Changes to a minibinder against a Maribacter lipocalin-like protein

The target is a lipocalin-like domain-containing protein from Maribacter: MKLRFLIVLSMLFFACNTDDEPVIADAALEGEWQLLNVVCYCSFEPDTDFSLTKINFDTDRSRVTVIHDGQYSFFREAGEHFYGGQGDRIGFSDDTVYRFEVEGSLLTLTLQDNPEIADDEVTFVFKR

The starting binder is: NPPPESPEEADEYRRFLRVMLRMALENLISVIENADGSEESAAEIIQALKRYIYLATRLALNQ

Computed backbone of the complex, before any changes:
Amino acid sequence: MKLRFLIVLSMLFFACNTDDEPVIADAALEGEWQLLNVVCYCSFEPDTDFSLTKINFDTDRSRVTVIHDGQYSFFREAGEHFYGGQGDRIGFSDDTVYRFEVEGSLLTLTLQDNPEIADDEVTFVFKR
Amino acid sequence: NPPPESPEEADEYRRFLRVMLRMALENLISVIENADGSEESAAEIIQALKRYIYLATRLALNQ
């Protein structure tokens, strides 16, 4: 197979397309979510209130905004972050990747790590 | 997707594109490894390749 021809043909196809943004993760992420729980091999302070962390996906701009109304910064730092989707995964600029699943009013984001180290998984459970 | 507004945001966008390119490469490899010779699996390979090339081009244009 001639890889050069595939590369050139693909570039011409993308050059004729006015859409500068690739198709990204499911629009089901869109909107506000409130942190419900963090599932990990870890412990939390007794006064932990996960609901003080909220996120908002703006899928048209490929951004997620994180808000912490409490003293703990779960998930990611407060502020706006670029994100991008590939299948059932979203990735961030710091090389962090999560598998996402939306089931009705629940969103789970599971940190993707080395699958051969089973005890370091972290799952963030959000609701809306 | 609006363009970055500052040098720091532009640098973050480039880092983001590099992560997305790695994810697209990993997906392309997975699709090739799982291919069964069907027209459907061939189409999946082509789509994965198109996405990889698109992201590589976006990164090159944002250097």

All structures and effects on binding described here are computed, not measured.

The first mutant changes the binder's N to L at position 1 and V to Y at position 19. Predicted affinity decreases. N1 only grazes the target, while V19, on the first helix, rests against target S93 and D95. Tyrosine may be too bulky there, but the mutant cannot be placed reliably, and either change could be responsible.

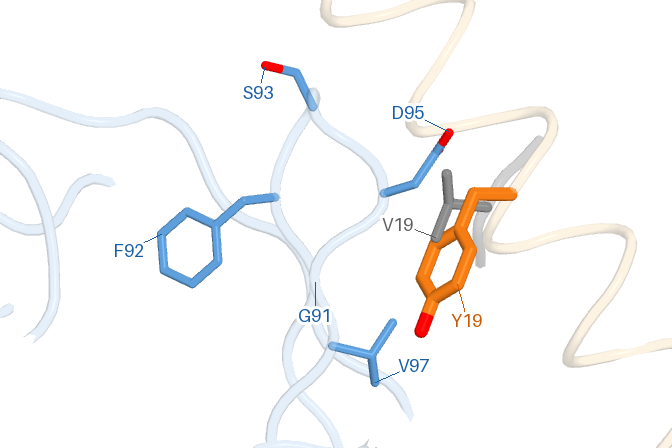
V to Y at position 19, with the old side chain gray, the new one orange, and target residues, including S93 and D95, blue. Dashes in these pictures mark polar contacts in a single prediction; the text goes by what most predictions agree on, which may be fewer bonds.

Again from the starting binder, R to K at position 22 with R to E at position 51 is predicted to impair binding. R22 forms a salt bridge with target D95, and R51, on the second helix, hydrogen-bonds to target Q86 and the G85 backbone. Lysine keeps its position positive, whereas glutamate cannot donate arginine's hydrogen bonds. That makes position 51 a plausible cause, though there is no trustworthy pose to check.

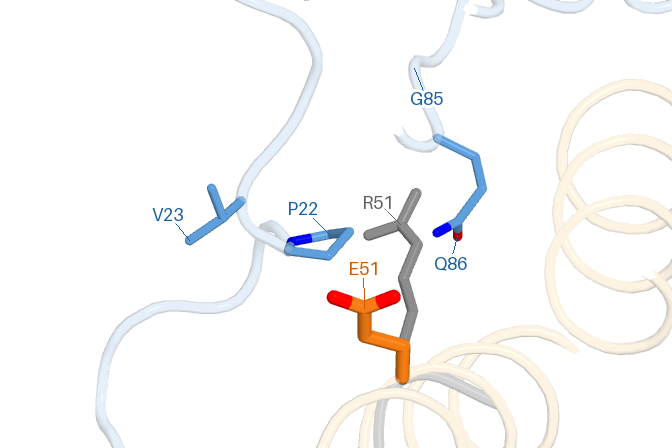
R to E at position 51, overlaid on the earlier pose, near target P22, G85 and Q86.

Predicted affinity also decreases with E to W at position 12 and M to S at position 20. In the starting binder, E12 lies against target F82, and M20 covers target G84 and G85. Glycines leave a strand's backbone exposed, and serine is probably too short to cover it, but the mutant's placement is uncertain and tryptophan may contribute.

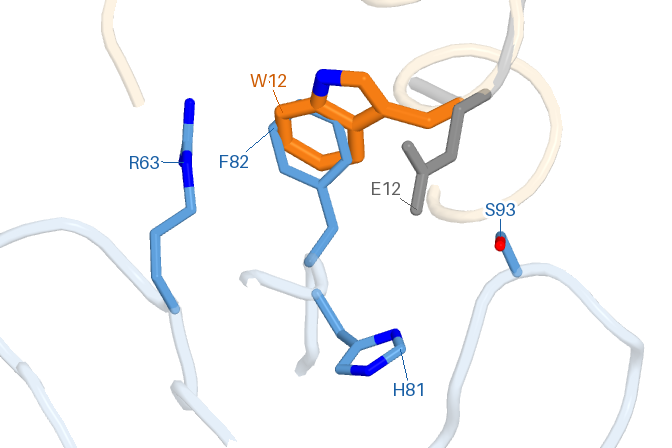
E to W at position 12, overlaid on the earlier pose, near target R63, F82 and S93.

A single change, P to K at position 3, is predicted to improve binding greatly. The proline, in the binder's N-terminal loop, has no lasting contact, whereas K3 makes a backbone hydrogen bond to target R63. Binder N1 and P2 also settle against target S62. Removing proline frees a backbone NH and relaxes the chain's geometry, which probably matters more than the added charge. This becomes the best design so far.

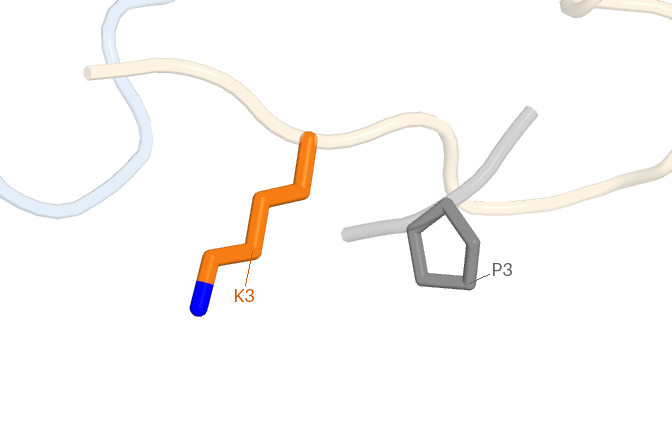
P to K at position 3, with the old binder overlaid on the new pose.

On that background, K to E at position 3 and Q to E at position 47 increase predicted affinity. The backbone bond to target R63 survives the charge reversal, and binder N1 trades its bond to target S62 for a backbone pairing with D60. E47, on the second helix, has no consistent partner. Glutamate might suit the nearby target arginines, but neither change is tested alone. Both are carried forward.

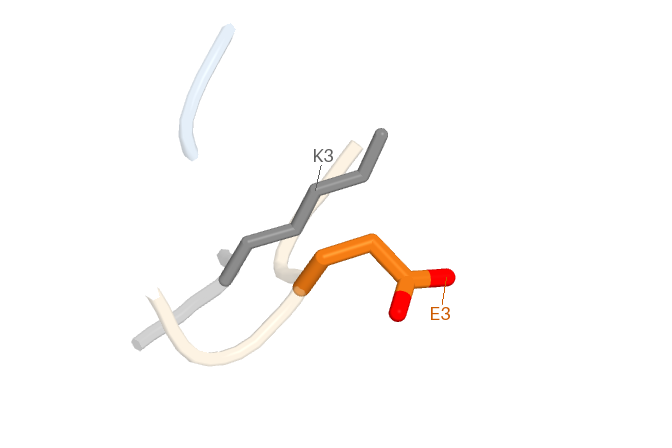
K to E at position 3 of the binder.

With N to E at position 1 and Y to K at position 13, predicted affinity decreases sharply, and no reliable pose emerges. The first change puts an acid where the binder pairs with the acidic target D60. The second removes an aromatic ring from against target F82. Either could plausibly unsettle the interface.

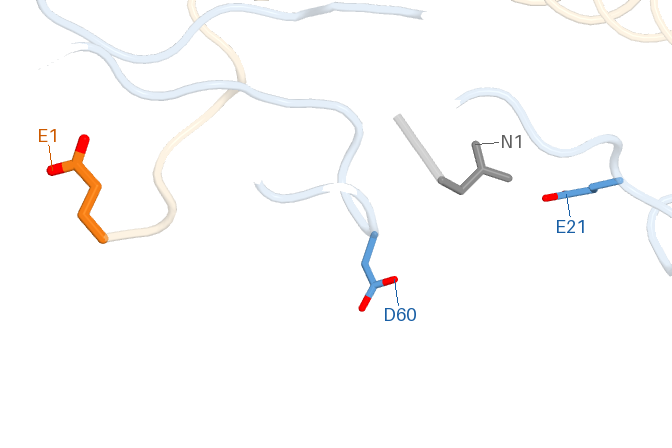
N to E at position 1, overlaid on the earlier pose, near target E21 and D60.

Changing R to E at position 18 and R to K at position 22 is predicted to impair binding. Position 18 has no regular target contact with either residue, and K22 keeps the salt bridge to target D95, so the contacts leave the loss unexplained.

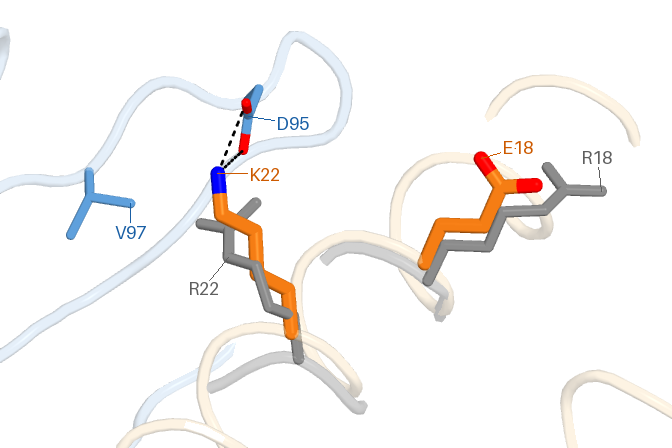
R to K at position 22 and R to E at position 18, with target D95 and V97.

Y to W at position 13, on its own, decreases predicted affinity. Tryptophan still meets target F82, and binder E26 even gains a salt bridge to target R89. An aromatic ring alone is apparently not enough, and the larger indole may fit less comfortably than tyrosine.

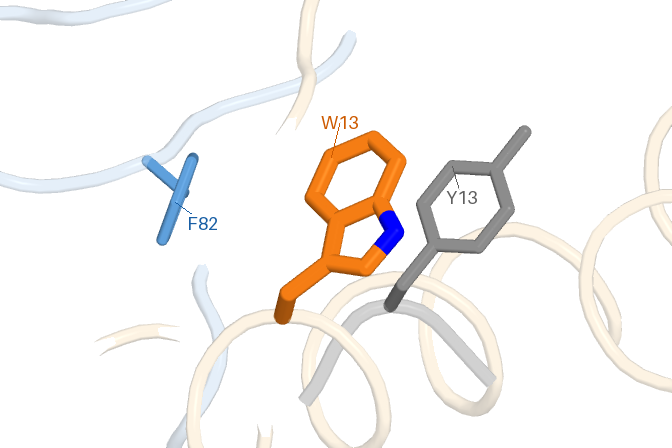
Y to W at position 13, beside target F82.

The next mutant combines E to K at position 3 with E to D at position 9, and is predicted to impair binding severely. K3 keeps the backbone bond, and D9, like E9, touches target F82 and forms a salt bridge with R63. However, binder N1 loses target D60, and binder E5 and M23 lose packing against target R63 and Q86, respectively. The shorter acid may pull the helix out of position, although the returning lysine could share the blame.

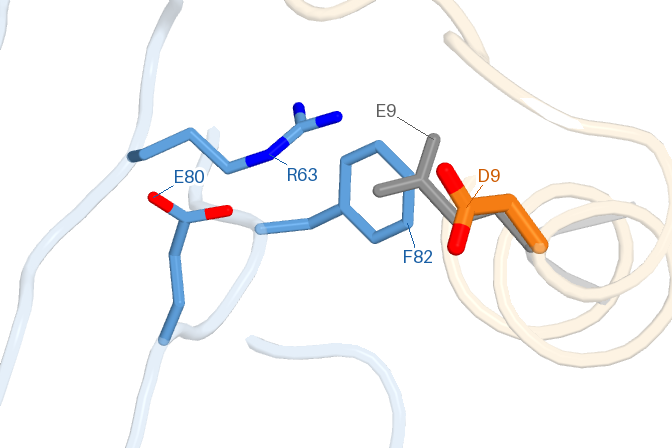
E to D at position 9, with target R63, E80 and F82.

Predicted affinity decreases for R to N at position 15 with A to L at position 24, both on the first helix. N15 still touches target S93, and leucine reaches target Q86, which alanine only brushes. Meanwhile, binder M23 loses Q86 and R51 loses its bond to the target G85 backbone, so the new contact may displace more useful ones.

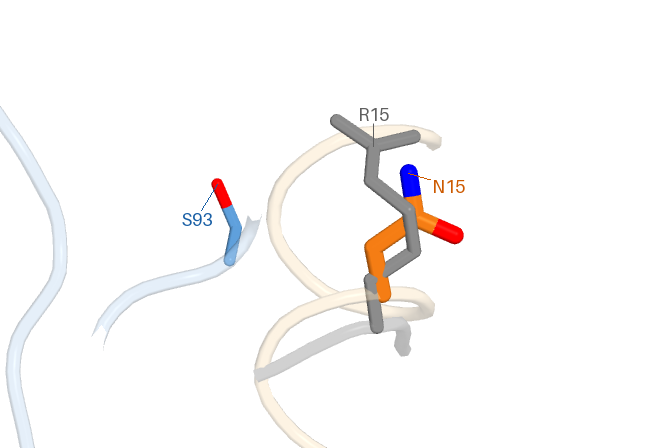
R to N at position 15, beside target S93.

E to M at position 12 brings a large decrease in predicted affinity. Methionine keeps the contact with target F82 and adds a backbone hydrogen bond to target S93, so the contacts do not account for the result. Glutamate's charge or polarity may matter here, even beside an aromatic ring.

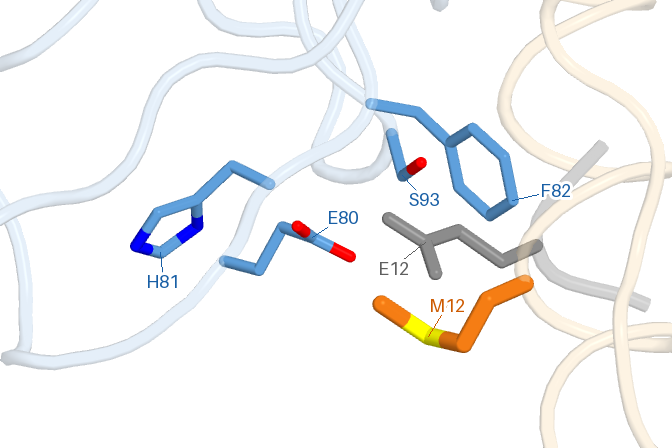
E to M at position 12, with target E80, H81, F82 and S93.

Together, P to A at position 2 and E to R at position 3 are predicted to improve binding. Where proline leans on target S62, alanine lies against target F82. R3 keeps the backbone bond to target R63, and binder E5 gains a salt bridge to that same arginine. Lysine, glutamate and arginine all support the bond, suggesting that position 3 works mainly through its backbone. Both changes join E47 in the best design so far.

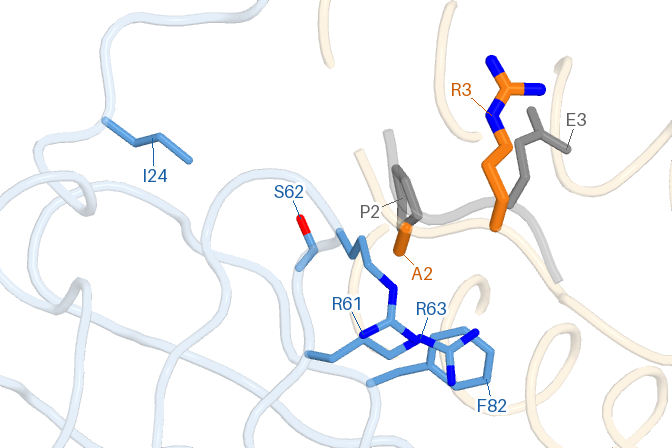
P to A at position 2 and E to R at position 3, with target S62, R63 and F82.

Y to A at position 13 decreases predicted affinity steeply, leaving no dependable pose. A methyl group presumably cannot replace the broad face that tyrosine presents to target F82. Taken with the tryptophan result, this points to a site that favors a ring of about tyrosine's size.

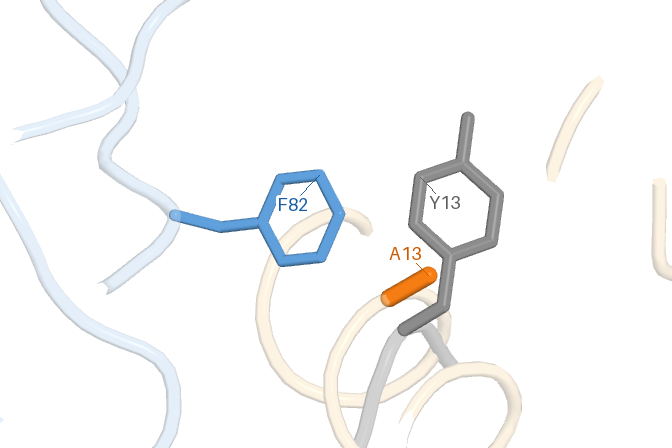
Y to A at position 13, beside target F82.

The pairing of E to N at position 9 and F to V at position 16 is predicted to impair binding. Neutral N9 stays against target F82 but loses the salt bridge to R63. F16 spans target F82, Y83, G84 and S93, while the smaller valine gives up G84 and touches F92. The binder shifts, and its new contacts apparently do not make up for the lost charge and ring.

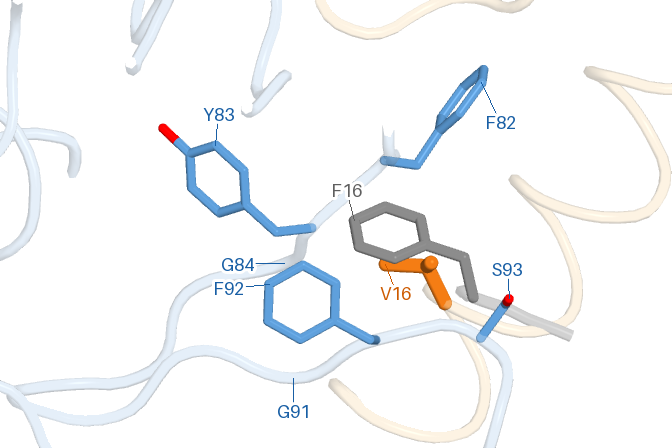
F to V at position 16, with target F82, Y83, G84, F92 and S93.

Predicted affinity decreases greatly with R to P at position 3 and T to I at position 57. Position 57, on the second helix, has no persistent contact either way. Proline loses the backbone bond to target R63, and binder N1, A2 and E5 let go of target D60, F82 and R61, respectively. This mirrors the earlier gain on removing proline, making it the likelier cause.

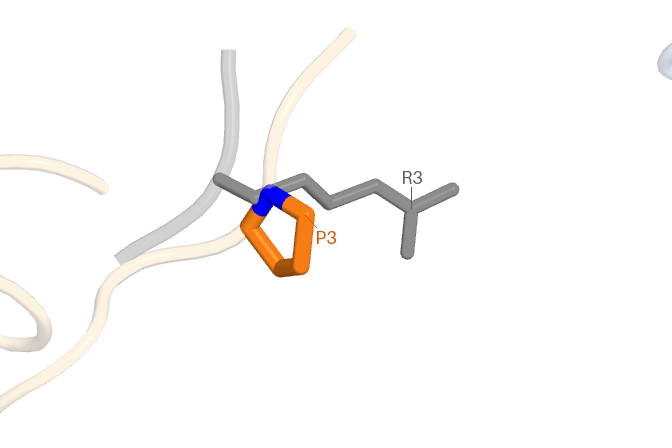
R to P at position 3 of the binder.

A to P at position 2 with R to M at position 51 leaves predicted affinity essentially unchanged. Methionine exchanges the hydrogen bond to target G85 for packing against P22, I24 and Q86, while proline touches target I24, S62 and F82. Binder R58 gains a salt bridge to target E21, but binder M23 and N27 lose target Q86. Gains and losses seem to cancel, and neither change is kept.

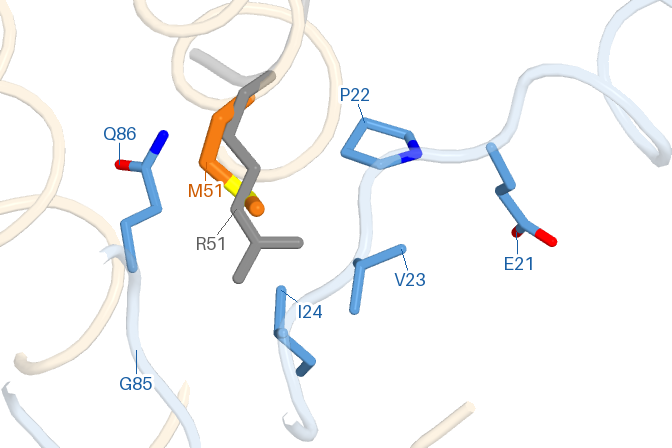
R to M at position 51, with target P22, I24, G85 and Q86.

The best design overall carries P to A at position 2, P to R at position 3 and Q to E at position 47. Its interface is modelled with confidence, and its predicted affinity is far above that of the start: NARPESPEEADEYRRFLRVMLRMALENLISVIENADGSEESAAEIIEALKRYIYLATRLALNQ

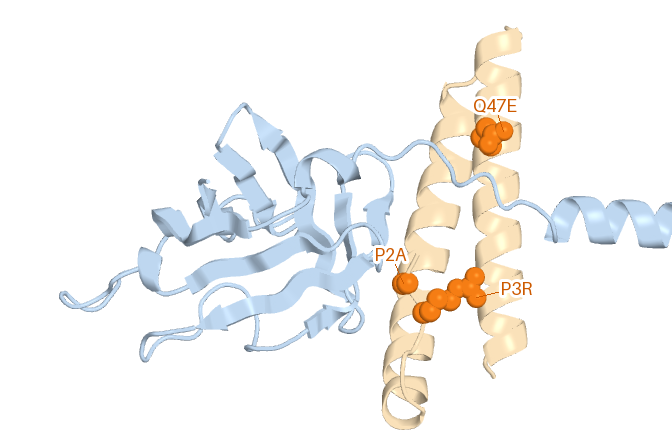
The final complex, with the target pale blue, the binder pale orange and the side chains that differ from the start as orange spheres.

The predictions favor a binder that surrounds target F82, using tyrosine at position 13, phenylalanine at 16 and glutamates at 9 and 12, with E9 also pairing with target R63. Single changes support Y13 and E12, while the case for E9 and F16 rests on paired ones. Further along the helix, V19, M20 and M23 lay nonpolar side chains over the target's strands, and R22 meets target D95. Position 51 appears able to use either arginine's hydrogen bonding or methionine's packing.

In the N-terminal loop, the predictions favor a position 3 whose backbone can bond to target R63, with either charge tolerated. They argue against proline there, alanine or tryptophan at 13, and methionine at 12. Less certainly, they also disfavor shorter side chains at 9, 16 and 20, and acids at 1 and 51.